# Fitting an antibody Fv around a proline loop of a HEPN domain protein

A proline in a loop marks this site on a HEPN domain-containing protein from Spirochaetia. The loop leads into a helix bearing two aspartates, and a second helix alongside offers a largely aliphatic surface.

Target: MGEEQAKIHALNKIVSIIDEKASIYKNERKSMPNARAIAEKKLILDLIDDGMKLAKTILPKPVDLIKDLETLNKQFMNL

Starting Fv: VH: QVQLQESGPGLVKPSQTLSLTCSFSGFSLSDSDYGFGWIRQPSGKGLEWLAYISWEGDTLYNPSLKSRLTISKDTSKNQVSLKITSVTAADTAVYFCARYYNRGLGYWGQGTLVTVSS VL: DIQMTQSTSSLSASVGDRVTITCRASQRIIYSLAWYQQKPGKAVKLLIYYTSKLQSGVPSRFSGSGSGTDYTLTISSLQQEDFATYFCQQLLGVPFTFGQGTKLEIK

Structure prediction before any mutation:
Amino acid sequence: MGEEQAKIHALNKIVSIIDEKASIYKNERKSMPNARAIAEKKLILDLIDDGMKLAKTILPKPVDLIKDLETLNKQFMNL
Amino acid sequence: QVQLQESGPGLVKPSQTLSLTCSFSGFSLSDSDYGFGWIRQPSGKGLEWLAYISWEGDTLYNPSLKSRLTISKDTSKNQVSLKITSVTAADTAVYFCARYYNRGLGYWGQGTLVTVSS
Amino acid sequence: DIQMTQSTSSLSASVGDRVTITCRASQRIIYSLAWYQQKPGKAVKLLIYYTSKLQSGVPSRFSGSGSGTDYTLTISSLQQEDFATYFCQQLLGVPFTFGQGTKLEIK
């Protein structure tokens, strides 16, 4: 119970951070210095990977959230 | 075609153990990503989630009843079971089993009424 | 525990009306929200899962939306068979709590 609640709390935080950073990056990428854009993209991809790994441990498995994160990962790989 | 059917005692005396069985067909417990849950509804009231069991046998329980609940499965009989110990009148309800798909209760049984009465 | 509140316990509507039923969670639930239909003498039916995904076999007049703590079920043109009680459920955190229900009645 406590371990599952901790996972859900952590997942909620990671998803919130991903949403915020992804929105900022998409809106401001073209005005960022190139080095900053590369670093931000890597951070976002790492967070998405962490979110997917954590989501795969949740019961019942949140298949649609995992698919949304996979889609976002592919979008950022192409930016 | 997916079907679930609950079976229970109908009437149980206070302090006894309530045993419920859900028989299912139209799919296999070995299909990953599926699980089962038990939900109850007292007459004219809302739905209360009780327990979940995964295909692998991992369990989750409503914390307010956790000490009294046991969910189990028997793959050879295509059954999921729920036991509730030390029942009182507050446990009188219609009991449903349901199959999880992702994070939704995709298929429900029709429910079985259990009355706890002296 | 995450509480799910359906502020309206009963709605009256006519066939052909657009109906919206709301559900509020006591905390963010990451789209992990389902809607169910219950009629006396029938099995409970899943309508919507993951906020907006339509369950197979459910008519397209049903739709779901929402984010954060606020979620809605919409029936775009009410049919006679849609008069029932509707429940939301969060499936993020144990216990997987339901809203109290909204009964949709013929006006």

Numbering is sequential along each chain, without an antibody scheme, and binder residues are labelled VH or VL. All structures and outcomes here come from computation, and none from experiment.

At the start, the proline, target Pro60, lies against VH Tyr52, VH Tyr100, VH Arg103 and VL Phe96. VL Tyr50 meets the acidic helix, and VL Ile30 and VL Leu92 meet the aliphatic one. Each variant is built from, and compared with, the incumbent, the best design so far.

## VH G104A

With G104A in CDR-H3, the Fv is expected to be a weaker binder, so the starting design stays. VH Gly104 has no stable target contact, yet the alanine variant cannot be placed reliably. Contacts do not explain this; the loop may need glycine's backbone freedom.

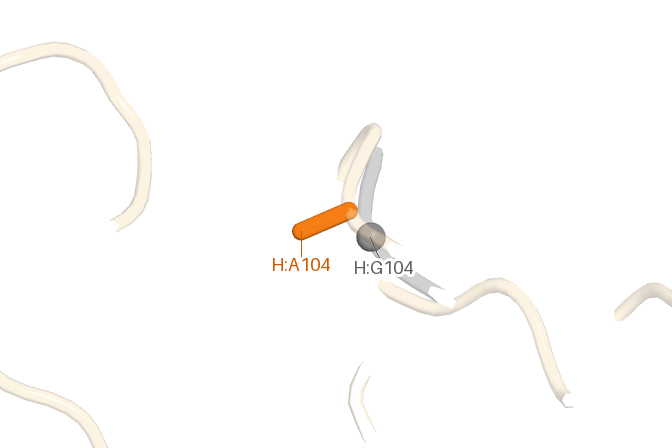
VH G104A, with the old side chain gray and the new orange; target residues, blue in close-ups, are too distant to appear. These views use one predicted model apiece and draw its polar contacts as dashes; the discussion ignores those that don't recur across predictions.

## VH Y52L and VL K53T

Pairing Y52L with K53T is expected to give a much weaker binder. In the incumbent, VH Tyr52 rests on target Pro60 and VL Lys53 on target Asp64; the variant has no dependable binding mode. Aromatic rings stack well on proline, so losing one may be costly, though either replacement could be responsible.

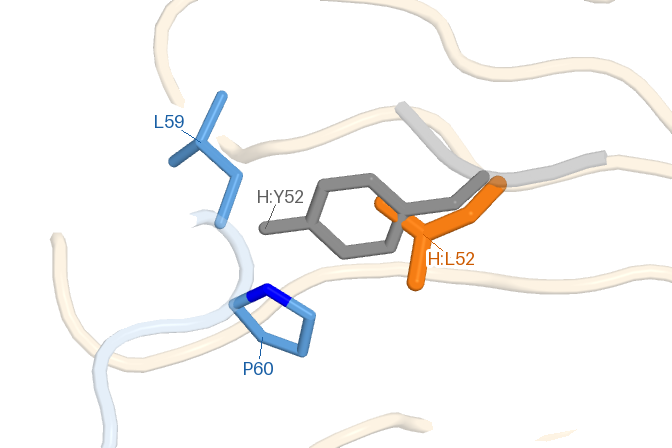
VH Y52L beside target Leu59 and Pro60.

## VH R103Q

The R103Q variant is expected to be a stronger binder and becomes the incumbent. In CDR-H3, arginine touches target Pro60 and Pro62 and hydrogen-bonds to the Pro60 backbone. Glutamine lies against target Pro62 and Asp64, bonds to the backbones of Asp64 and Leu65, and engages Asp64 through its own backbone. Its amide can accept as well as donate hydrogen bonds, which probably suits the exposed backbone at the start of a helix. Elsewhere, VL Tyr31 gains a hydrogen bond to target Asp19, and VL Tyr49 meets target Asp64.

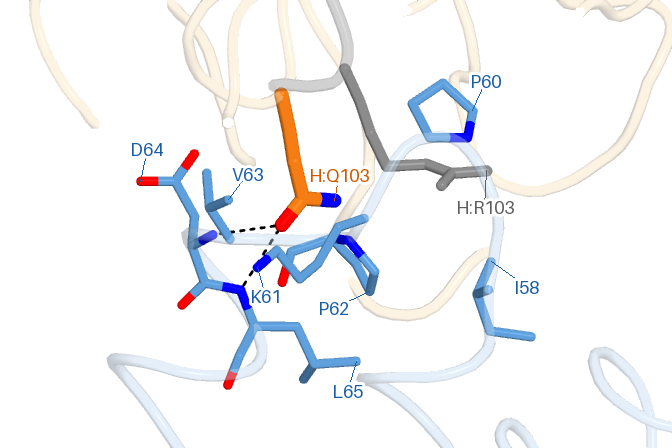
VH R103Q beside target residues including Pro60, Pro62, Asp64 and Leu65.

## VL I29N and Y50Q

A much weaker binder is expected from I29N with Y50Q. VL Ile29 only grazes target Asn12, whereas VL Tyr50 in CDR-L2 covers target Asp64, Leu65 and Asp68 and hydrogen-bonds to the last. Neither new residue holds a contact. The Fv shifts, gaining a salt bridge from VH Glu56 to target Lys61 but separating VH Gln103 from target Asp64. Losing the broad ring is the likelier cause, although it is not tested alone.

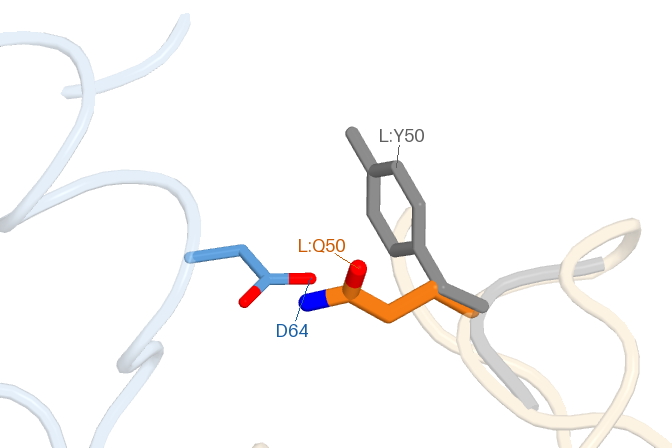
VL Y50Q near target Asp64, with the old binder superimposed on the new pose.

## VH G104A alongside VH Gln103

Made in the current incumbent, G104A is again expected to yield a weaker binder. Neither glycine nor alanine steadily touches the target, but neighbouring VH Gln103 loses hydrogen bonds to target Asp64. The added methyl group plausibly disturbs the loop shape that presents the glutamine.

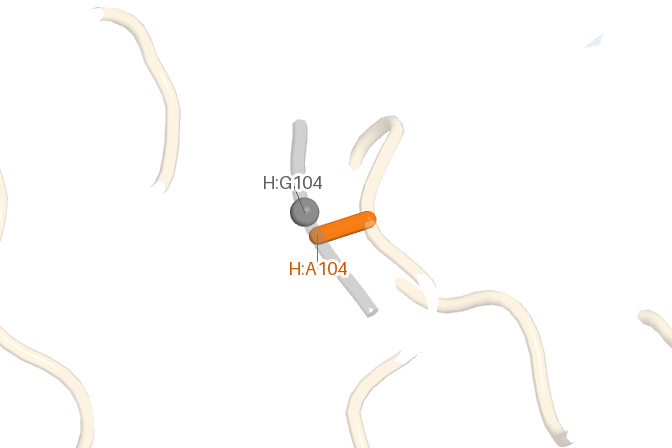
VH G104A, with no target residue near enough to draw.

## VH L60F

The L60F replacement in CDR-H2 is expected to make a much weaker binder. Leucine contacts target Leu59, and phenylalanine reaches Pro60 as well. However, VH Tyr52 and VH Asp58 lose touch with target Leu59, and VH Gln103 loses its backbone bond to target Asp64. In this setting, the larger ring seems to gain contact at other residues' expense.

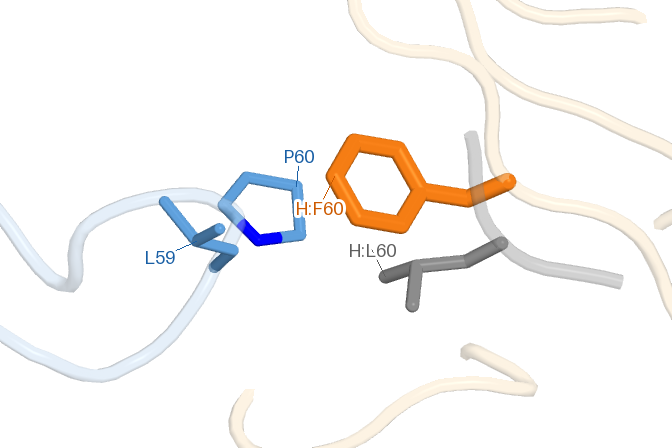
VH L60F beside target Leu59 and Pro60.

## VL I30F

Carrying I30F, the Fv is expected to be a far weaker binder. VL Ile30 in CDR-L1 nestles among target Leu11, Asn12, Val15 and Leu65, spanning both helices. With phenylalanine, no reliable complex emerges, suggesting that a rigid ring is too bulky here.

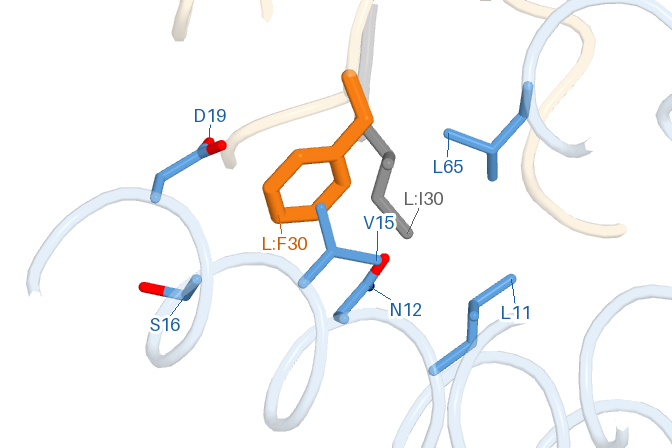
VL I30F with target Leu11, Asn12, Val15, Ser16, Asp19 and Leu65.

## VH D33G and VL I30G

Together, D33G and I30G are expected to produce a much weaker binder. In the incumbent, VH Asp33 of CDR-H1 forms a salt bridge with target Lys61 and touches Val63, while VL Ile30 covers the aliphatic patch. Glycines remove both side chains, and the Fv's placement becomes uncertain. Lost charge pairing and lost hydrophobic burial may both contribute.

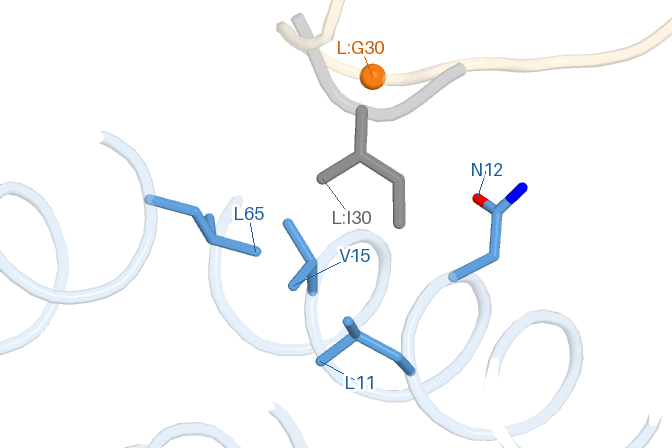
VL I30G, superimposed on the earlier pose, with target Leu11, Asn12, Val15 and Leu65.

## VH S54H and VL I29D

The variant with S54H and I29D is expected to be a far weaker binder. VH His54 reaches target Leu59, where serine had no lasting contact, and VL residue 29 brushes target His9 instead of Asn12. The Fv moves: VH Asn102 gains bonds to the target backbone, while VH Gln103 loses its bonds to target Asp64. The new contacts apparently fail to compensate.

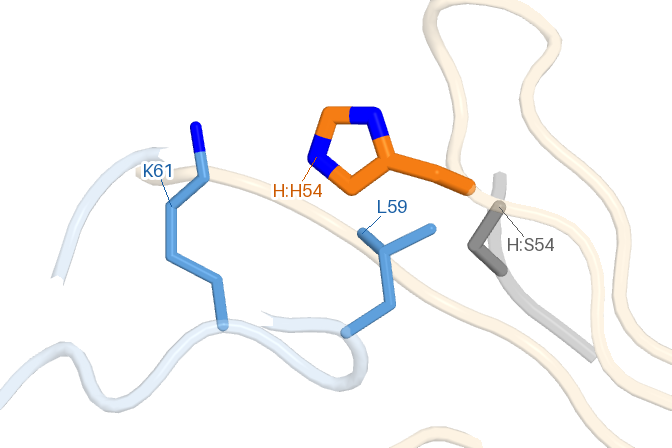
VH S54H beside target Leu59 and Lys61.

## VH N102E with VL I30F and V94S

Combining N102E, I30F and V94S is expected to give a much weaker binder. VH Asn102 skims target Val63, Asp64 and Lys67, and VL Val94 skims target Gln5; the variant's contacts cannot be assigned with confidence. VL I30F, already unfavourable alone in the aliphatic patch, could suffice to explain this.

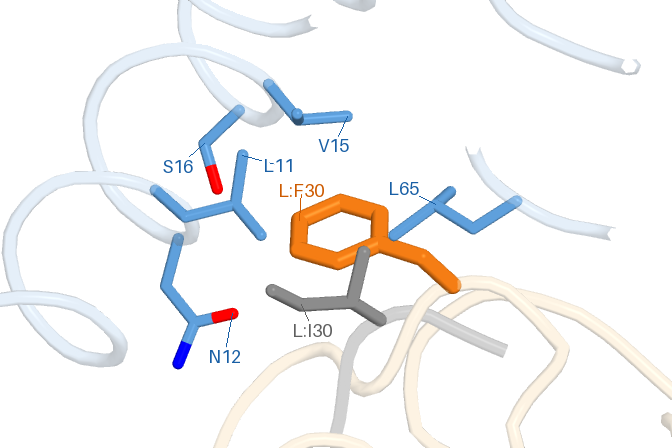
VL I30F with target Leu11, Asn12, Val15, Ser16 and Leu65.

## VH D33I and D58T

With D33I and D58T, a much weaker binder is expected. VH Thr58 preserves aspartate's contact with target Leu59, but uncharged VH Ile33 cannot pair with target Lys61 and also leaves Val63. VH Gln103 loosens its hold on target Asp64. These losses probably outweigh a new hydrogen bond from VL Arg28 to target Asn12.

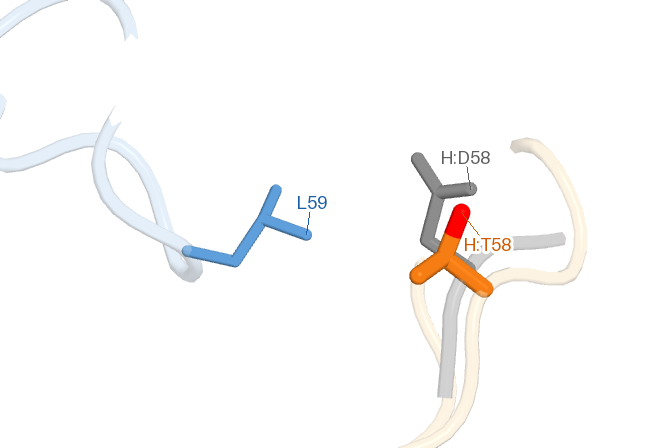
VH D58T beside target Leu59.

## VH L60F with VL R28S and Y31K

The variant combining L60F, R28S and Y31K is expected to be a stronger binder, and all three replacements carry forward. VL Ser28 keeps arginine's backbone bond to target Asn12 and adds one through its hydroxyl. VL Lys31 trades tyrosine's hydrogen bond to target Asp19 for a salt bridge with target Asp68. VH Phe60 again spans target Leu59 and Pro60, and VL Val94 now meets that proline too.

VH Tyr52 and VH Asp58 still lose target Leu59, but VH Gln103 keeps its backbone bond. Since L60F alone is unfavourable, one or both VL replacements presumably offset or accommodate it.

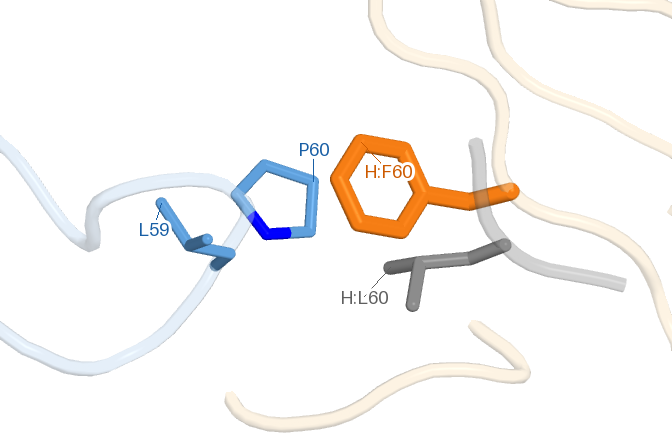
VH L60F with target Leu59 and Pro60.

## VH N102P with VL Y50K and V94M

A far weaker binder is expected when N102P, Y50K and V94M are combined. In the incumbent, VH Asn102 touches target Asp64, VL Tyr50 lies along the acidic helix, and VL Val94 meets target Pro60. The variant finds no convincing orientation. Lysine's charge may be a poor substitute for tyrosine's flat surface, though proline could also distort CDR-H3, or methionine crowd the target loop.

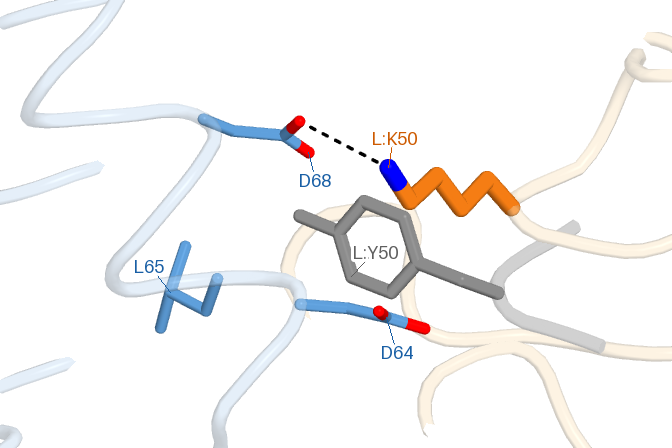
VL Y50K beside target Asp64, Leu65 and Asp68.

## VH Y101E and VL I30L

With Y101E and I30L, the Fv is expected to be a stronger binder and takes over as incumbent. Like isoleucine, VL Leu30 contacts target Leu11, Asn12, Val15 and Leu65. VH residue 101 has no persistent contact before or after, and VL Lys31 loses its salt bridge to target Asp68. The contacts leave the gain unexplained; leucine's different branching may fit better, or glutamate may act indirectly.

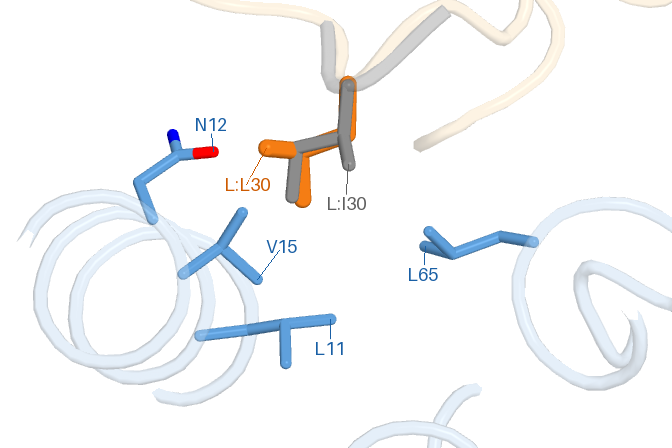
VL I30L among target Leu11, Asn12, Val15 and Leu65.

## VH F60Y and N102R with VL F96L

The replacements F60Y, N102R and F96L are expected to make a much weaker binder. VH Arg102 settles against target Val63, which asparagine only brushes, and VL Leu96 still touches target Pro60. However, VH Tyr60 retains only target Leu59, and VL Val94 also loses the proline. Thinner hydrophobic cover around target Pro60 is a plausible cause.

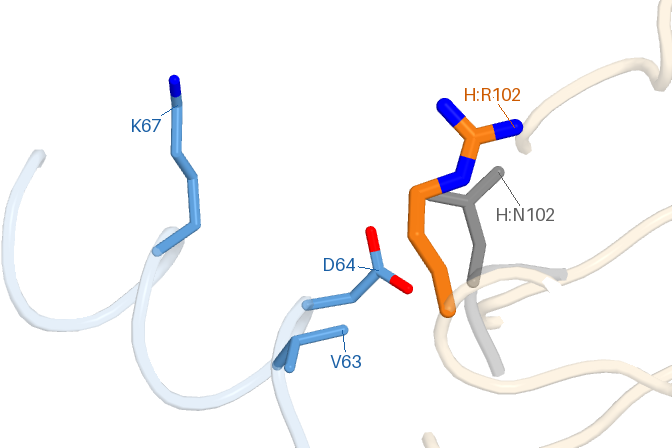
VH N102R near target Val63, Asp64 and Lys67.

## VL L92D and G93E

Introducing L92D and G93E into CDR-L3 is expected to leave a far weaker binder. VL Leu92 rests on target Ile8, which VL Gly93 lightly touches, and the variant cannot be positioned reliably. Two carboxylates beside an aliphatic side chain would probably shed water without finding polar partners.

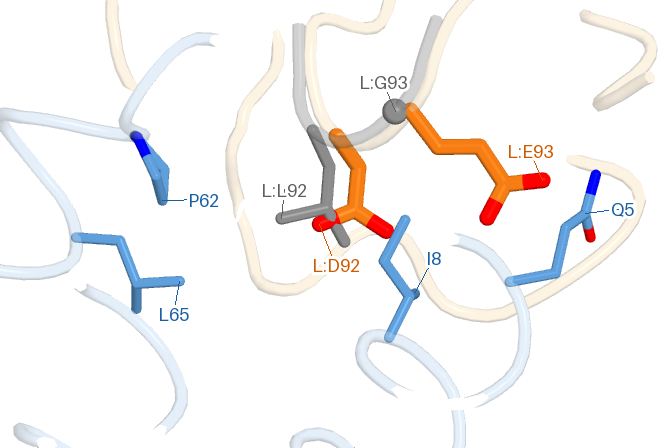
VL L92D and G93E, superimposed on the earlier pose, with target Gln5, Ile8, Pro62 and Leu65.

## The resulting Fv

The best design carries VH L60F, Y101E and R103Q with VL R28S, I30L and Y31K. It is expected to be a much stronger binder than the starting Fv, and its interface is predicted with confidence.

Final Fv: VH: QVQLQESGPGLVKPSQTLSLTCSFSGFSLSDSDYGFGWIRQPSGKGLEWLAYISWEGDTFYNPSLKSRLTISKDTSKNQVSLKITSVTAADTAVYFCARYENQGLGYWGQGTLVTVSS VL: DIQMTQSTSSLSASVGDRVTITCRASQSILKSLAWYQQKPGKAVKLLIYYTSKLQSGVPSRFSGSGSGTDYTLTISSLQQEDFATYFCQQLLGVPFTFGQGTKLEIK

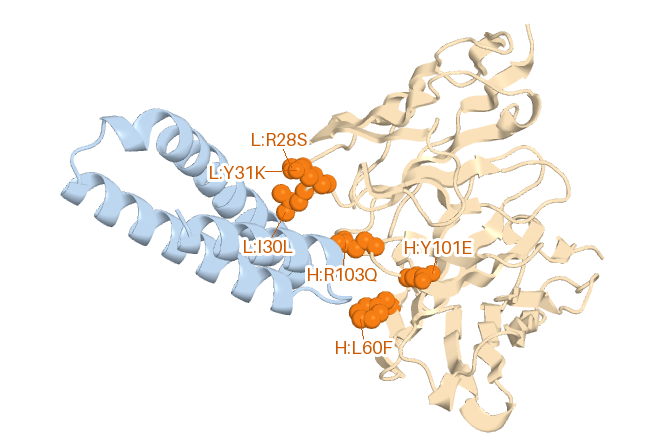
The final complex, with the target pale blue, the binder pale orange and the changed side chains as orange spheres.

## What this target wants

The predictions favour hydrophobic cover for target Leu59 and Pro60, supplied by VH Tyr52, VL Val94, VL Phe96 and VH Phe60, the last accepted only alongside the CDR-L1 replacements. At the acidic helix they favour glutamine at VH 103, the only gain traced to a single replacement, with VL Tyr50 lying across the helix and VL Tyr49 and VL Lys53 beside target Asp64. On the other helix they favour medium-sized aliphatic side chains at VL 30 and VL 92, with VL 28 hydrogen-bonding to target Asn12.

They disfavour alanine at VH 104 and phenylalanine at VL 30. Combined replacements also argue, less directly, against removing VH Asp33, VH Tyr52 or VL Tyr50, and against placing acids near target Ile8. Every variant that breaks the bonds between VH Gln103 and target Asp64 is predicted to bind more weakly, whatever contacts it gains.